The target is a cupin domain-containing protein from Pandoraea, possibly a single domain of it: MTAPALITFAPAQAGEAIFDHPAQARRLEGNPQRVTRPFYTDALGEFDCGEWTCEPGAWRIAFGPHRQEYFSVIEGRIRISDLDGNASEFGPGDACVIPAGFEGVFEVVEPVRKHFVMFERKAQS

The starting binder is a nanobody (VHH): DVQLQASGGGSVQAGGSLRLSCVASQNISRFLFLGWYRQVPGSQRERVALIIKDWIKYAGSVEGRFTISRDNAKNSIYLQMNNLKPEDSAVYYCRAANKKVYWGQGTQVTVSS

Structure prediction before any mutation:
């Protein structure tokens, strides 16, 4: 067995970029391209982290009861609203946790780059 | 500014129906969030039904009994309330929001057992 090494967020250590768009049924504004550059995923797929970029746009989000996300904004501006429209904005240097069960609207106000950690506990049966 | 005029409240016996209407003074298609909220005295307003573009969500307590809809040509949103229960008694408020929030004045719904 090989001892684990640190994974830095250096560009050369990024995994293959994944390109997508918000699902049509959840899309609210635009059809922004999203790019995920994964840096690390644990063996169970519970802990995913990397870098993410996104064009301006907006879509609905609904986190399940076991899914949470930490992110910090490096460039750009994000606005997240709950279903009542209470909103917070995040610019460079700001951080946020989207907790399990959160429902709302995710908006990219200015083209964004963020580091993220997504945690999703898998079934314990 | 946008004005919302709510109507259609009243008294009904349990099991009855009411249809609430809310007319906006401006084009409702400009609002991202359209909805109905209700408030029992001494409590905070609670979300009953919500439209975000084409997506509709109901509070669990009213799902299957209430239907929210909109008519952009009439600048109106509606709440069809069927199989009403005494616990549905409240003042009902329509709401429209994007960056600013606009509330209707409220319409009383009273359901007797």
């Amino acid at each position: 067995m090989t001892a684990p090494a640190l994974i830095t967020f250096a560009p050369a250590q990024a995994g293959e970029a994944i390109f997508d768009h918000p699902a049509q049924a959840r899309r609210l504004e635009g059809n922004p391209q999203r790019v995920t550059r994964p840096f690390y995923t644990d063996a169970l797929g519970e802990f995913d982290c990397g870098e993410w970029t996104c064009e301006p746009g907006a879509w609905r989000i609904a986190f399940g009861p076991h899914r949470q996300e930490y992110f910090s904004v490096i460039e750009g501006r994000i606005r997240i609203s709950d279903l009542d429209g209470n909103a917070s904005e995040f610019g460079p240097g700001d951080a946020c946790v989207i907790p399990a069960g959160f429902e709302g609207v995710f908006e990219v106000v200015e083209p964004v780059r963020k580091h993220f950690v997504m945690f999703e506990r898998k079934a314990q049966s | 500014d946008v004005q919302l005029q709510a109507s259609g409240g009243g008294s009904v016996q349990a099991g009855g129906s009411l249809r609430l209407s809310c007319v906006a003074s401006q084009n409702i298609s400009r609002f991202l969030f359209l909805g109905w909220y209700r408030q029992v005295p001494g409590s905070q307003r609670e979300r009953v039904a919500l439209i975000i573009k084409d997506w509709i969500k109901y509070a669990g307590s009213v799902e299957g009994r209430f239907t929210i809809s909109r008519d952009n040509a009439k600048n109106s949103i509606y709440l069809q309330m069927n199989n009403l229960k005494p616990e549905d008694s409240a003042v009902y408020y329509c709401r429209a929001a994007n960056k600013k929030v606009y509330w209707g004045q409220g319409t009383q719904v009273t359901v007797s057992s």

The site spans several strands and adjoining loops. On one loop, the target's hydrophobic Leu83 is surrounded by the binder's Phe33, Arg47, Leu50, Trp55 and Lys57, while its neighbor Asp84 is held by the binder's Tyr37, Arg47 and Arg95. Nearby, the binder's Ile52 rests against the target's Leu28 and Val105.

Residues are numbered sequentially along each chain, without an antibody numbering scheme. All structures and binding effects described here are computed, and none is measured. Each step mutates the working design, the best so far, and is compared with it.

## Step 1: F33Y

The binder's Phe33, in CDR1, lies against the target's Leu83 and Gly85. What happens when its ring gains a hydroxyl?

Result: The mutation is predicted to be damaging and is dropped. No reliable binding arrangement emerges, so the cause is uncertain, but a longer, polar-tipped ring may fit this surface poorly.

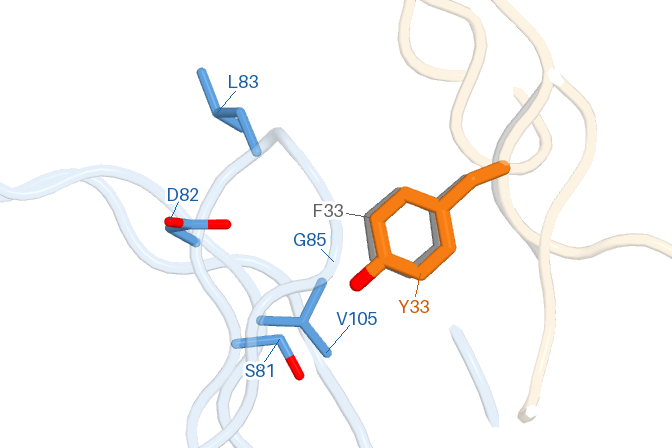
F33Y near the target's Leu83 and Gly85, with the old side chain gray, the new one orange and target residues blue. The close-ups each come from a single predicted structure, whose polar contacts are dashed; only those that persist from model to model count as bonds in the text.

## Step 2: F33N

How does small, polar asparagine fare in place of the same ring over Leu83 and Gly85?

Result: This is computed to be unfavorable, so Phe33 stays. Again the complex cannot be modelled with confidence. An amide is probably a poor partner for a leucine side chain.

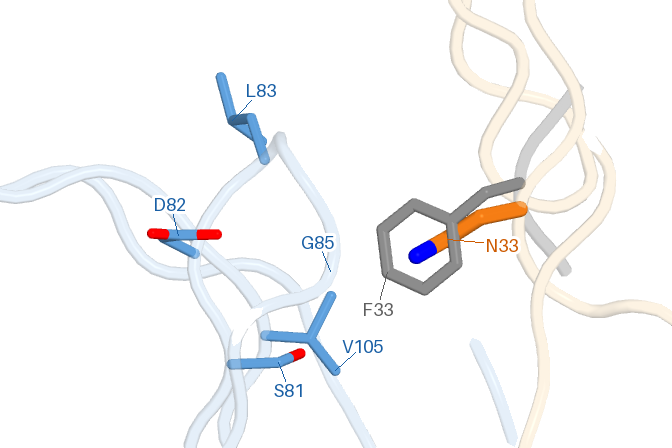
F33N beside the target's Ser81, Leu83, Gly85 and Val105.

## Step 3: K57N+K99Y

The binder's Lys57, in CDR2, touches the target's Leu83 and forms a salt bridge with Glu103. Lys99, in CDR3, has no lasting contact. What follows when both become neutral?

Result: The pair is inferior by the score and is discarded, with no dependable placement on the target. Losing the salt bridge is a plausible cause, but the two effects cannot be separated.

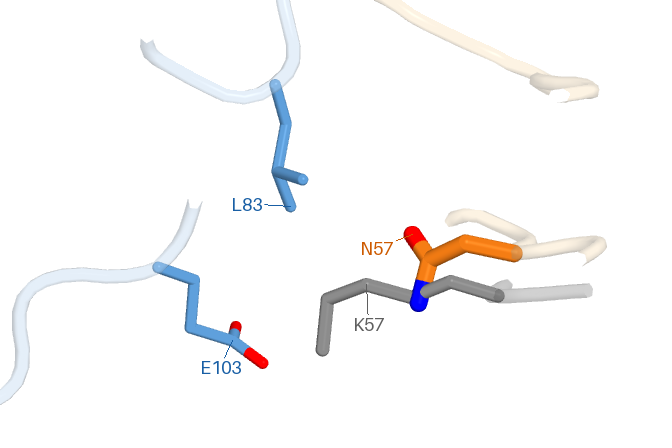
K57N with the target's Leu83 and Glu103.

## Step 4: N98R

The binder's Asn98, in CDR3, makes no consistent contact with the target. What does a long, positive side chain do here?

Result: The modelled interface improves, and N98R enters the working design. Arg98 forms salt bridges with the target's Glu29 and Glu107, which likely outweigh its closeness to the positive Arg79. Elsewhere, the binder's Phe33 now touches Ser81, Arg95 hydrogen-bonds to Asn86, and Lys99 lies along Arg79.

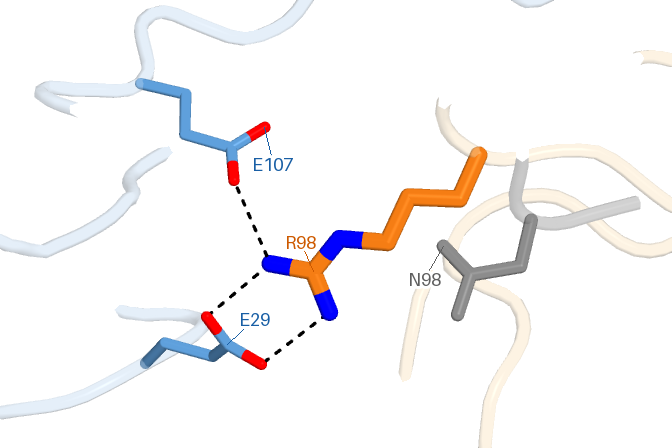
N98R with the target's Glu29 and Glu107.

## Step 5: L50V

The binder's Leu50, in CDR2, sits against the target's Leu83. How does a hydrophobic residue one carbon smaller compare?

Result: The variant is expected to be a much weaker binder, and Leu50 is retained. Val50 only grazes Leu83, apparently too short to fill the space. The binder's Ile52 picks up Leu83 but gives up Val105, and Arg95 loses its bond to Asn86.

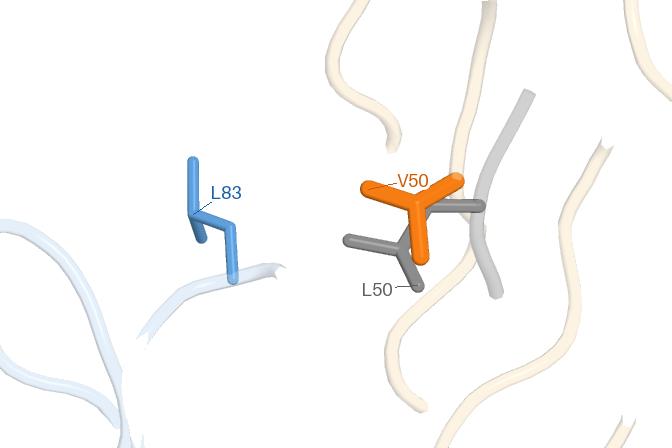
L50V beside the target's Leu83.

## Step 6: F33I

In the working design, the binder's Phe33 touches the target's Ser81, Leu83, Gly85 and Val105. What if isoleucine replaces the ring?

Result: F33I is predicted to be highly advantageous and is carried forward. Ile33 keeps only the hydrophobic partners, Leu83 and Val105, suggesting that a snug fit matters more than broad coverage. The binder's Lys53 also moves its hydrogen bond from the backbone of Leu28 to that of Arg27.

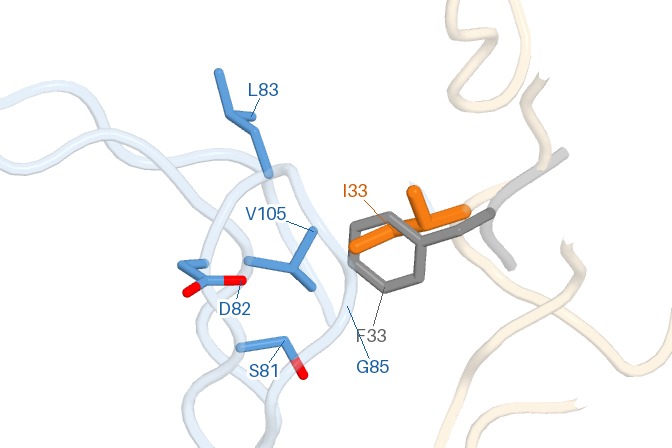
F33I among the target's Ser81, Leu83, Gly85 and Val105.

## Step 7: L50I+V101A

The binder's Leu50 contacts the target's Leu83, while Val101, in CDR3, just brushes Gly85. What comes of reshaping the first and shortening the second?

Result: The combination is computed to be favorable, and both mutations join the working design. Ile50 and Ala101 touch the target much as their predecessors do, and the binder's Arg95 stops packing against Asp84. These contacts do not explain the gain, and this step alone cannot assign it to either mutation.

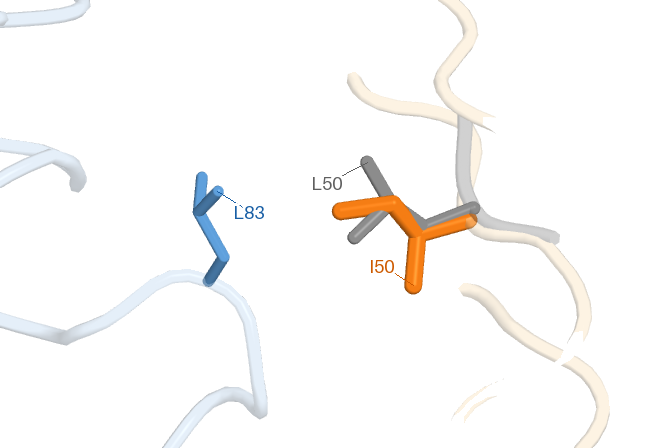
L50I next to the target's Leu83.

## Step 8: K99I

The binder's Lys99 lies along the target's Arg79, bringing positive charges close together. How does an uncharged, branched residue do instead?

Result: The modelled interface deteriorates sharply, so Lys99 remains. Ile99 still touches Arg79, without the repulsion, but the binder's Ile33 loses Val105 and Ile52 loses Arg60, while Leu32 gains Val105. The local contacts offer no explanation; the cost may lie in this rearranged packing.

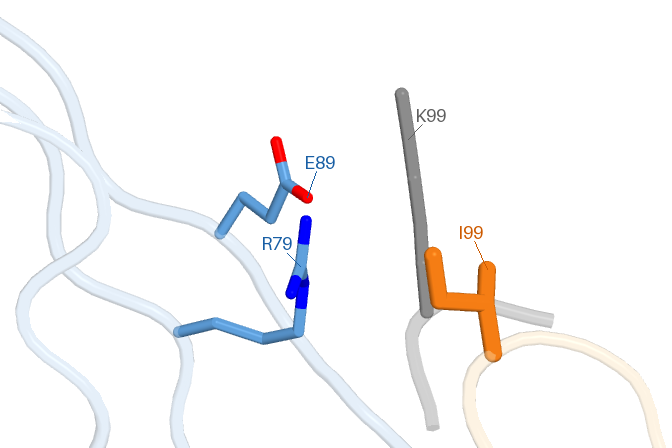
K99I with the target's Arg79 and Glu89.

## Step 9: I50W

The binder's Ile50 rests on the target's Leu83. What is the effect of tryptophan, the largest side chain?

Result: I50W is predicted to be severely damaging and is set aside. The model finds no trustworthy way to dock it. The indole ring is probably too bulky for the space around Leu83.

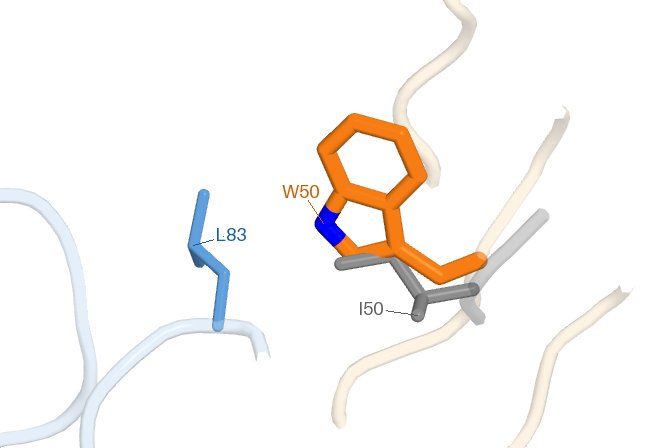
I50W near the target's Leu83.

## Step 10: I33V

The binder's Ile33 spans the target's Leu83 and Val105. Valine has the same branching with one carbon fewer, so how does it compare?

Result: By the score it is far inferior, and Ile33 stays. Val33 touches Leu83 and Gly85 but misses Val105, which the binder's Leu32 contacts instead; Ile52 also loses Arg60. Isoleucine's extra reach seems to matter, though reach alone is not enough, since phenylalanine also touches Val105.

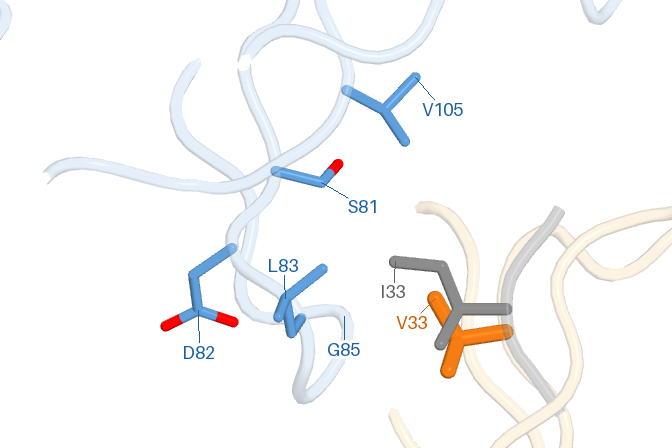
I33V among the target's Ser81, Leu83, Gly85 and Val105.

## Step 11: R98K

The binder's Arg98 pairs with the target's Glu29 and Glu107, close to Arg79. What changes when lysine supplies the positive charge?

Result: Much weaker binding is expected, and arginine is kept. Lys98 bridges to neither glutamate and merely skims Gly85. The binder's Ile33, Ile52 and Arg95 lose Val105, Arg60 and Asn86, respectively. Arginine's longer reach and broad guanidinium group probably engage the glutamates in a way that charge alone cannot.

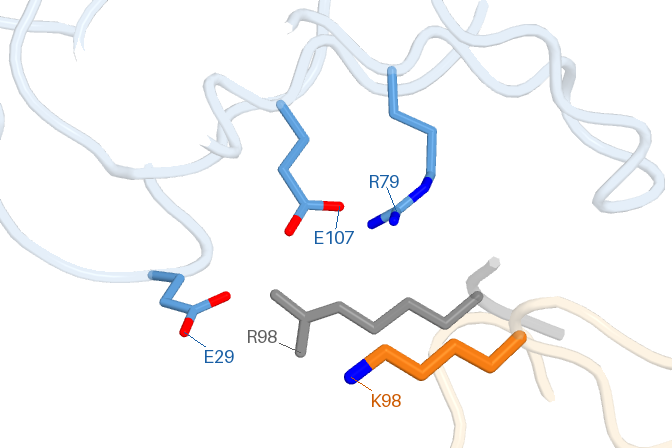
R98K with the target's Glu29, Arg79 and Glu107.

## Step 12: I50L

The binder's Ile50 contacts the target's Leu83. What happens if it returns to leucine while Ala101 stays?

Result: The reversal is predicted to be tolerated, with essentially no change, and the working design keeps Ile50. Leu50 also lies against Leu83, although the binder's Ile33 loses that contact. The two isomers appear interchangeable, which points to V101A as the likelier source of the gain in step 7.

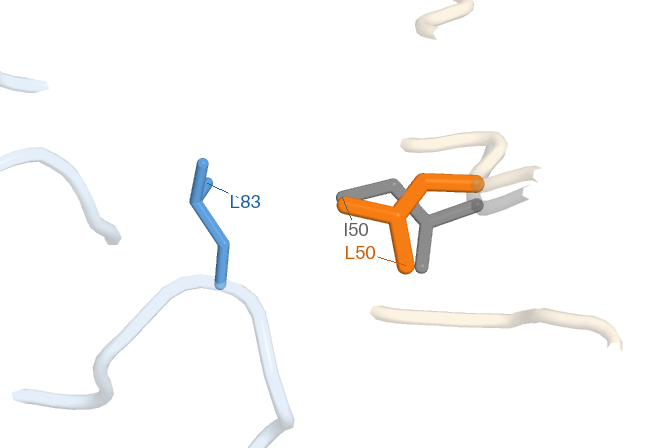
I50L beside the target's Leu83.

## Step 13: K57R

The binder's Lys57 forms a salt bridge with the target's Glu103. Does it matter which basic residue sits here?

Result: The exchange is computed to be about neutral, and Lys57 is left in place. Arg57 makes the same salt bridge. Unlike position 98, this one seems to let either side chain reach its partner.

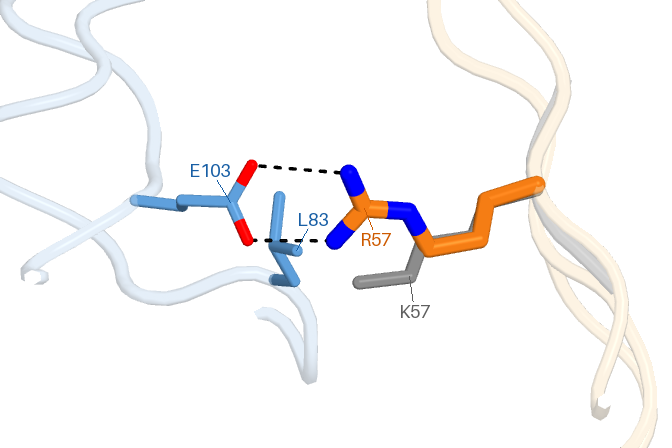
K57R with the target's Leu83 and Glu103.

## Step 14: R98D

The binder's Arg98 bridges the target's Glu29 and Glu107 but also sits near the positive Arg79. What does reversing its charge do?

Result: R98D is computed to be strongly unfavorable and is not adopted. Asp98 finds no steady partner, not even Arg79; it is probably too short, and the glutamates may repel it. The binder's Lys57 regains Leu83, but the supporting contacts lost in step 11 disappear here too.

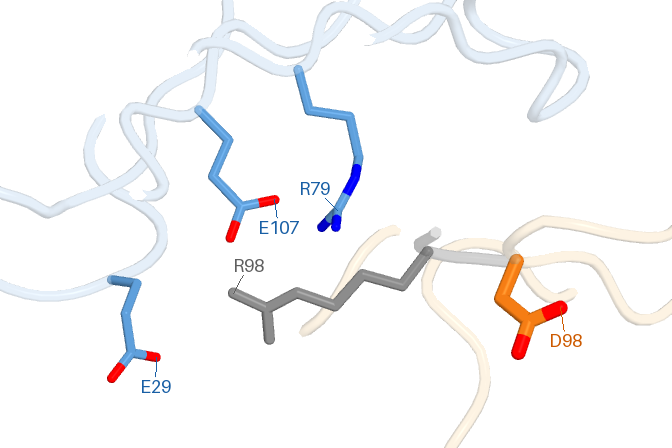
R98D with the target's Glu29, Arg79 and Glu107.

## Step 15: L32P+R98I

The binder's Leu32, in CDR1, lightly touches the target's Ala58, Val105 and Glu107, while Arg98 pairs with Glu29 and Glu107. How do a rigid proline and a nonpolar isoleucine fare together?

Result: The modelled interface deteriorates greatly, and neither mutation is kept. The binder shifts on the target, leaving Pro32 grazing Leu28 and Ile98 without a stable contact. Ile33 loses Leu83 and Val105, and Tyr37 trades its hydrogen bond with Asp84 for one to the Leu83 backbone. The missing salt bridges likely contribute, but proline may also distort CDR1.

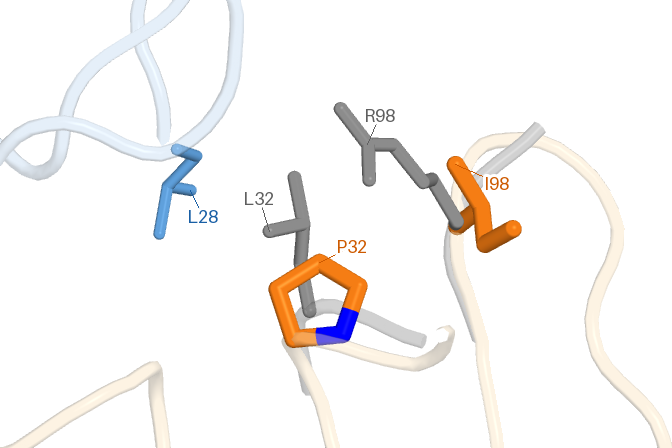
L32P+R98I with the target's Leu28, the old binder superimposed on the new pose.

## Step 16: I50W+R98K

The binder's Ile50 lies against the target's Leu83, and Arg98 holds Glu29 and Glu107. What happens when tryptophan and lysine arrive together?

Result: This variant is expected to be a far weaker binder, so the working design stands. No convincing complex emerges. Each mutation is predicted to be damaging alone, and there is no sign that either compensates for the other.

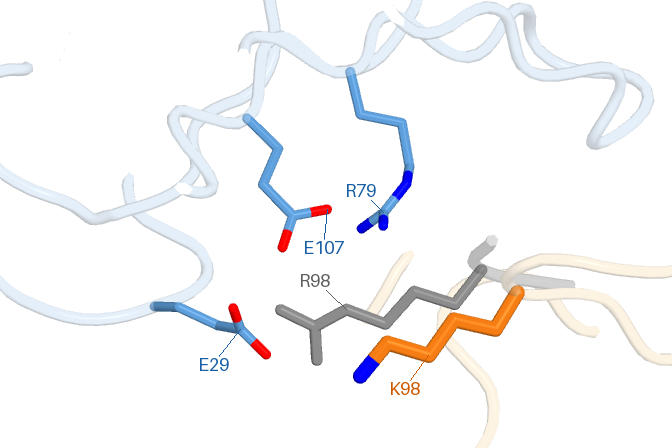
R98K with the target's Glu29, Arg79 and Glu107.

## The resulting design

The best design overall carries F33I+L50I+N98R+V101A. It is far superior to the start by the score, and its interface is modelled with confidence.

Its sequence is: DVQLQASGGGSVQAGGSLRLSCVASQNISRFLILGWYRQVPGSQRERVAIIIKDWIKYAGSVEGRFTISRDNAKNSIYLQMNNLKPEDSAVYYCRAARKKAYWGQGTQVTVSS

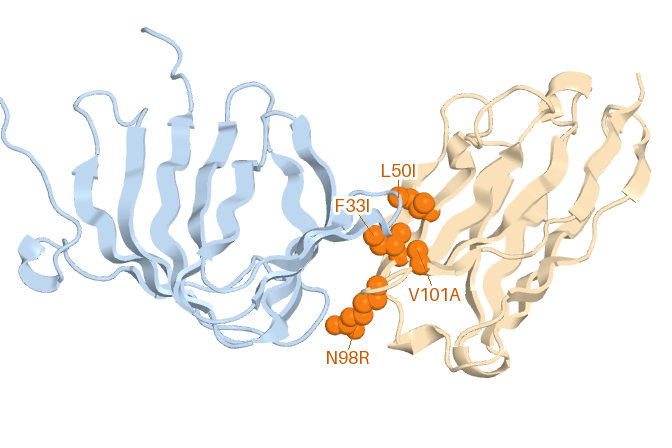
The whole final complex, with the target pale blue, the binder pale orange and the side chains that differ from the start as orange spheres.

## What this target wants

The predictions favor medium-sized aliphatic side chains around the target's Leu83. Binder position 33 does best with isoleucine, which also reaches Val105, and position 50 takes isoleucine or leucine. Valine appears too small at both. Tyrosine or asparagine at 33 and tryptophan at 50 are best avoided.

Around this hydrophobic center, the predictions favor positive residues facing the target's glutamates. Position 98 needs arginine to engage Glu29 and Glu107, with lysine and aspartate both faring far worse. Position 57 accepts lysine or arginine opposite Glu103. Lysine is preferred to isoleucine at 99 despite the nearby Arg79, and alanine seems preferable to valine at 101, though the contacts explain neither preference.

The binder's Tyr37, Arg47 and Arg95 hold the target's Asp84, while Ile52, Lys53 and Trp55 cover the surface formed by Leu28, Arg60, Leu83 and Val105. These positions are never mutated here, so the predictions support them only as contacts present in the best design.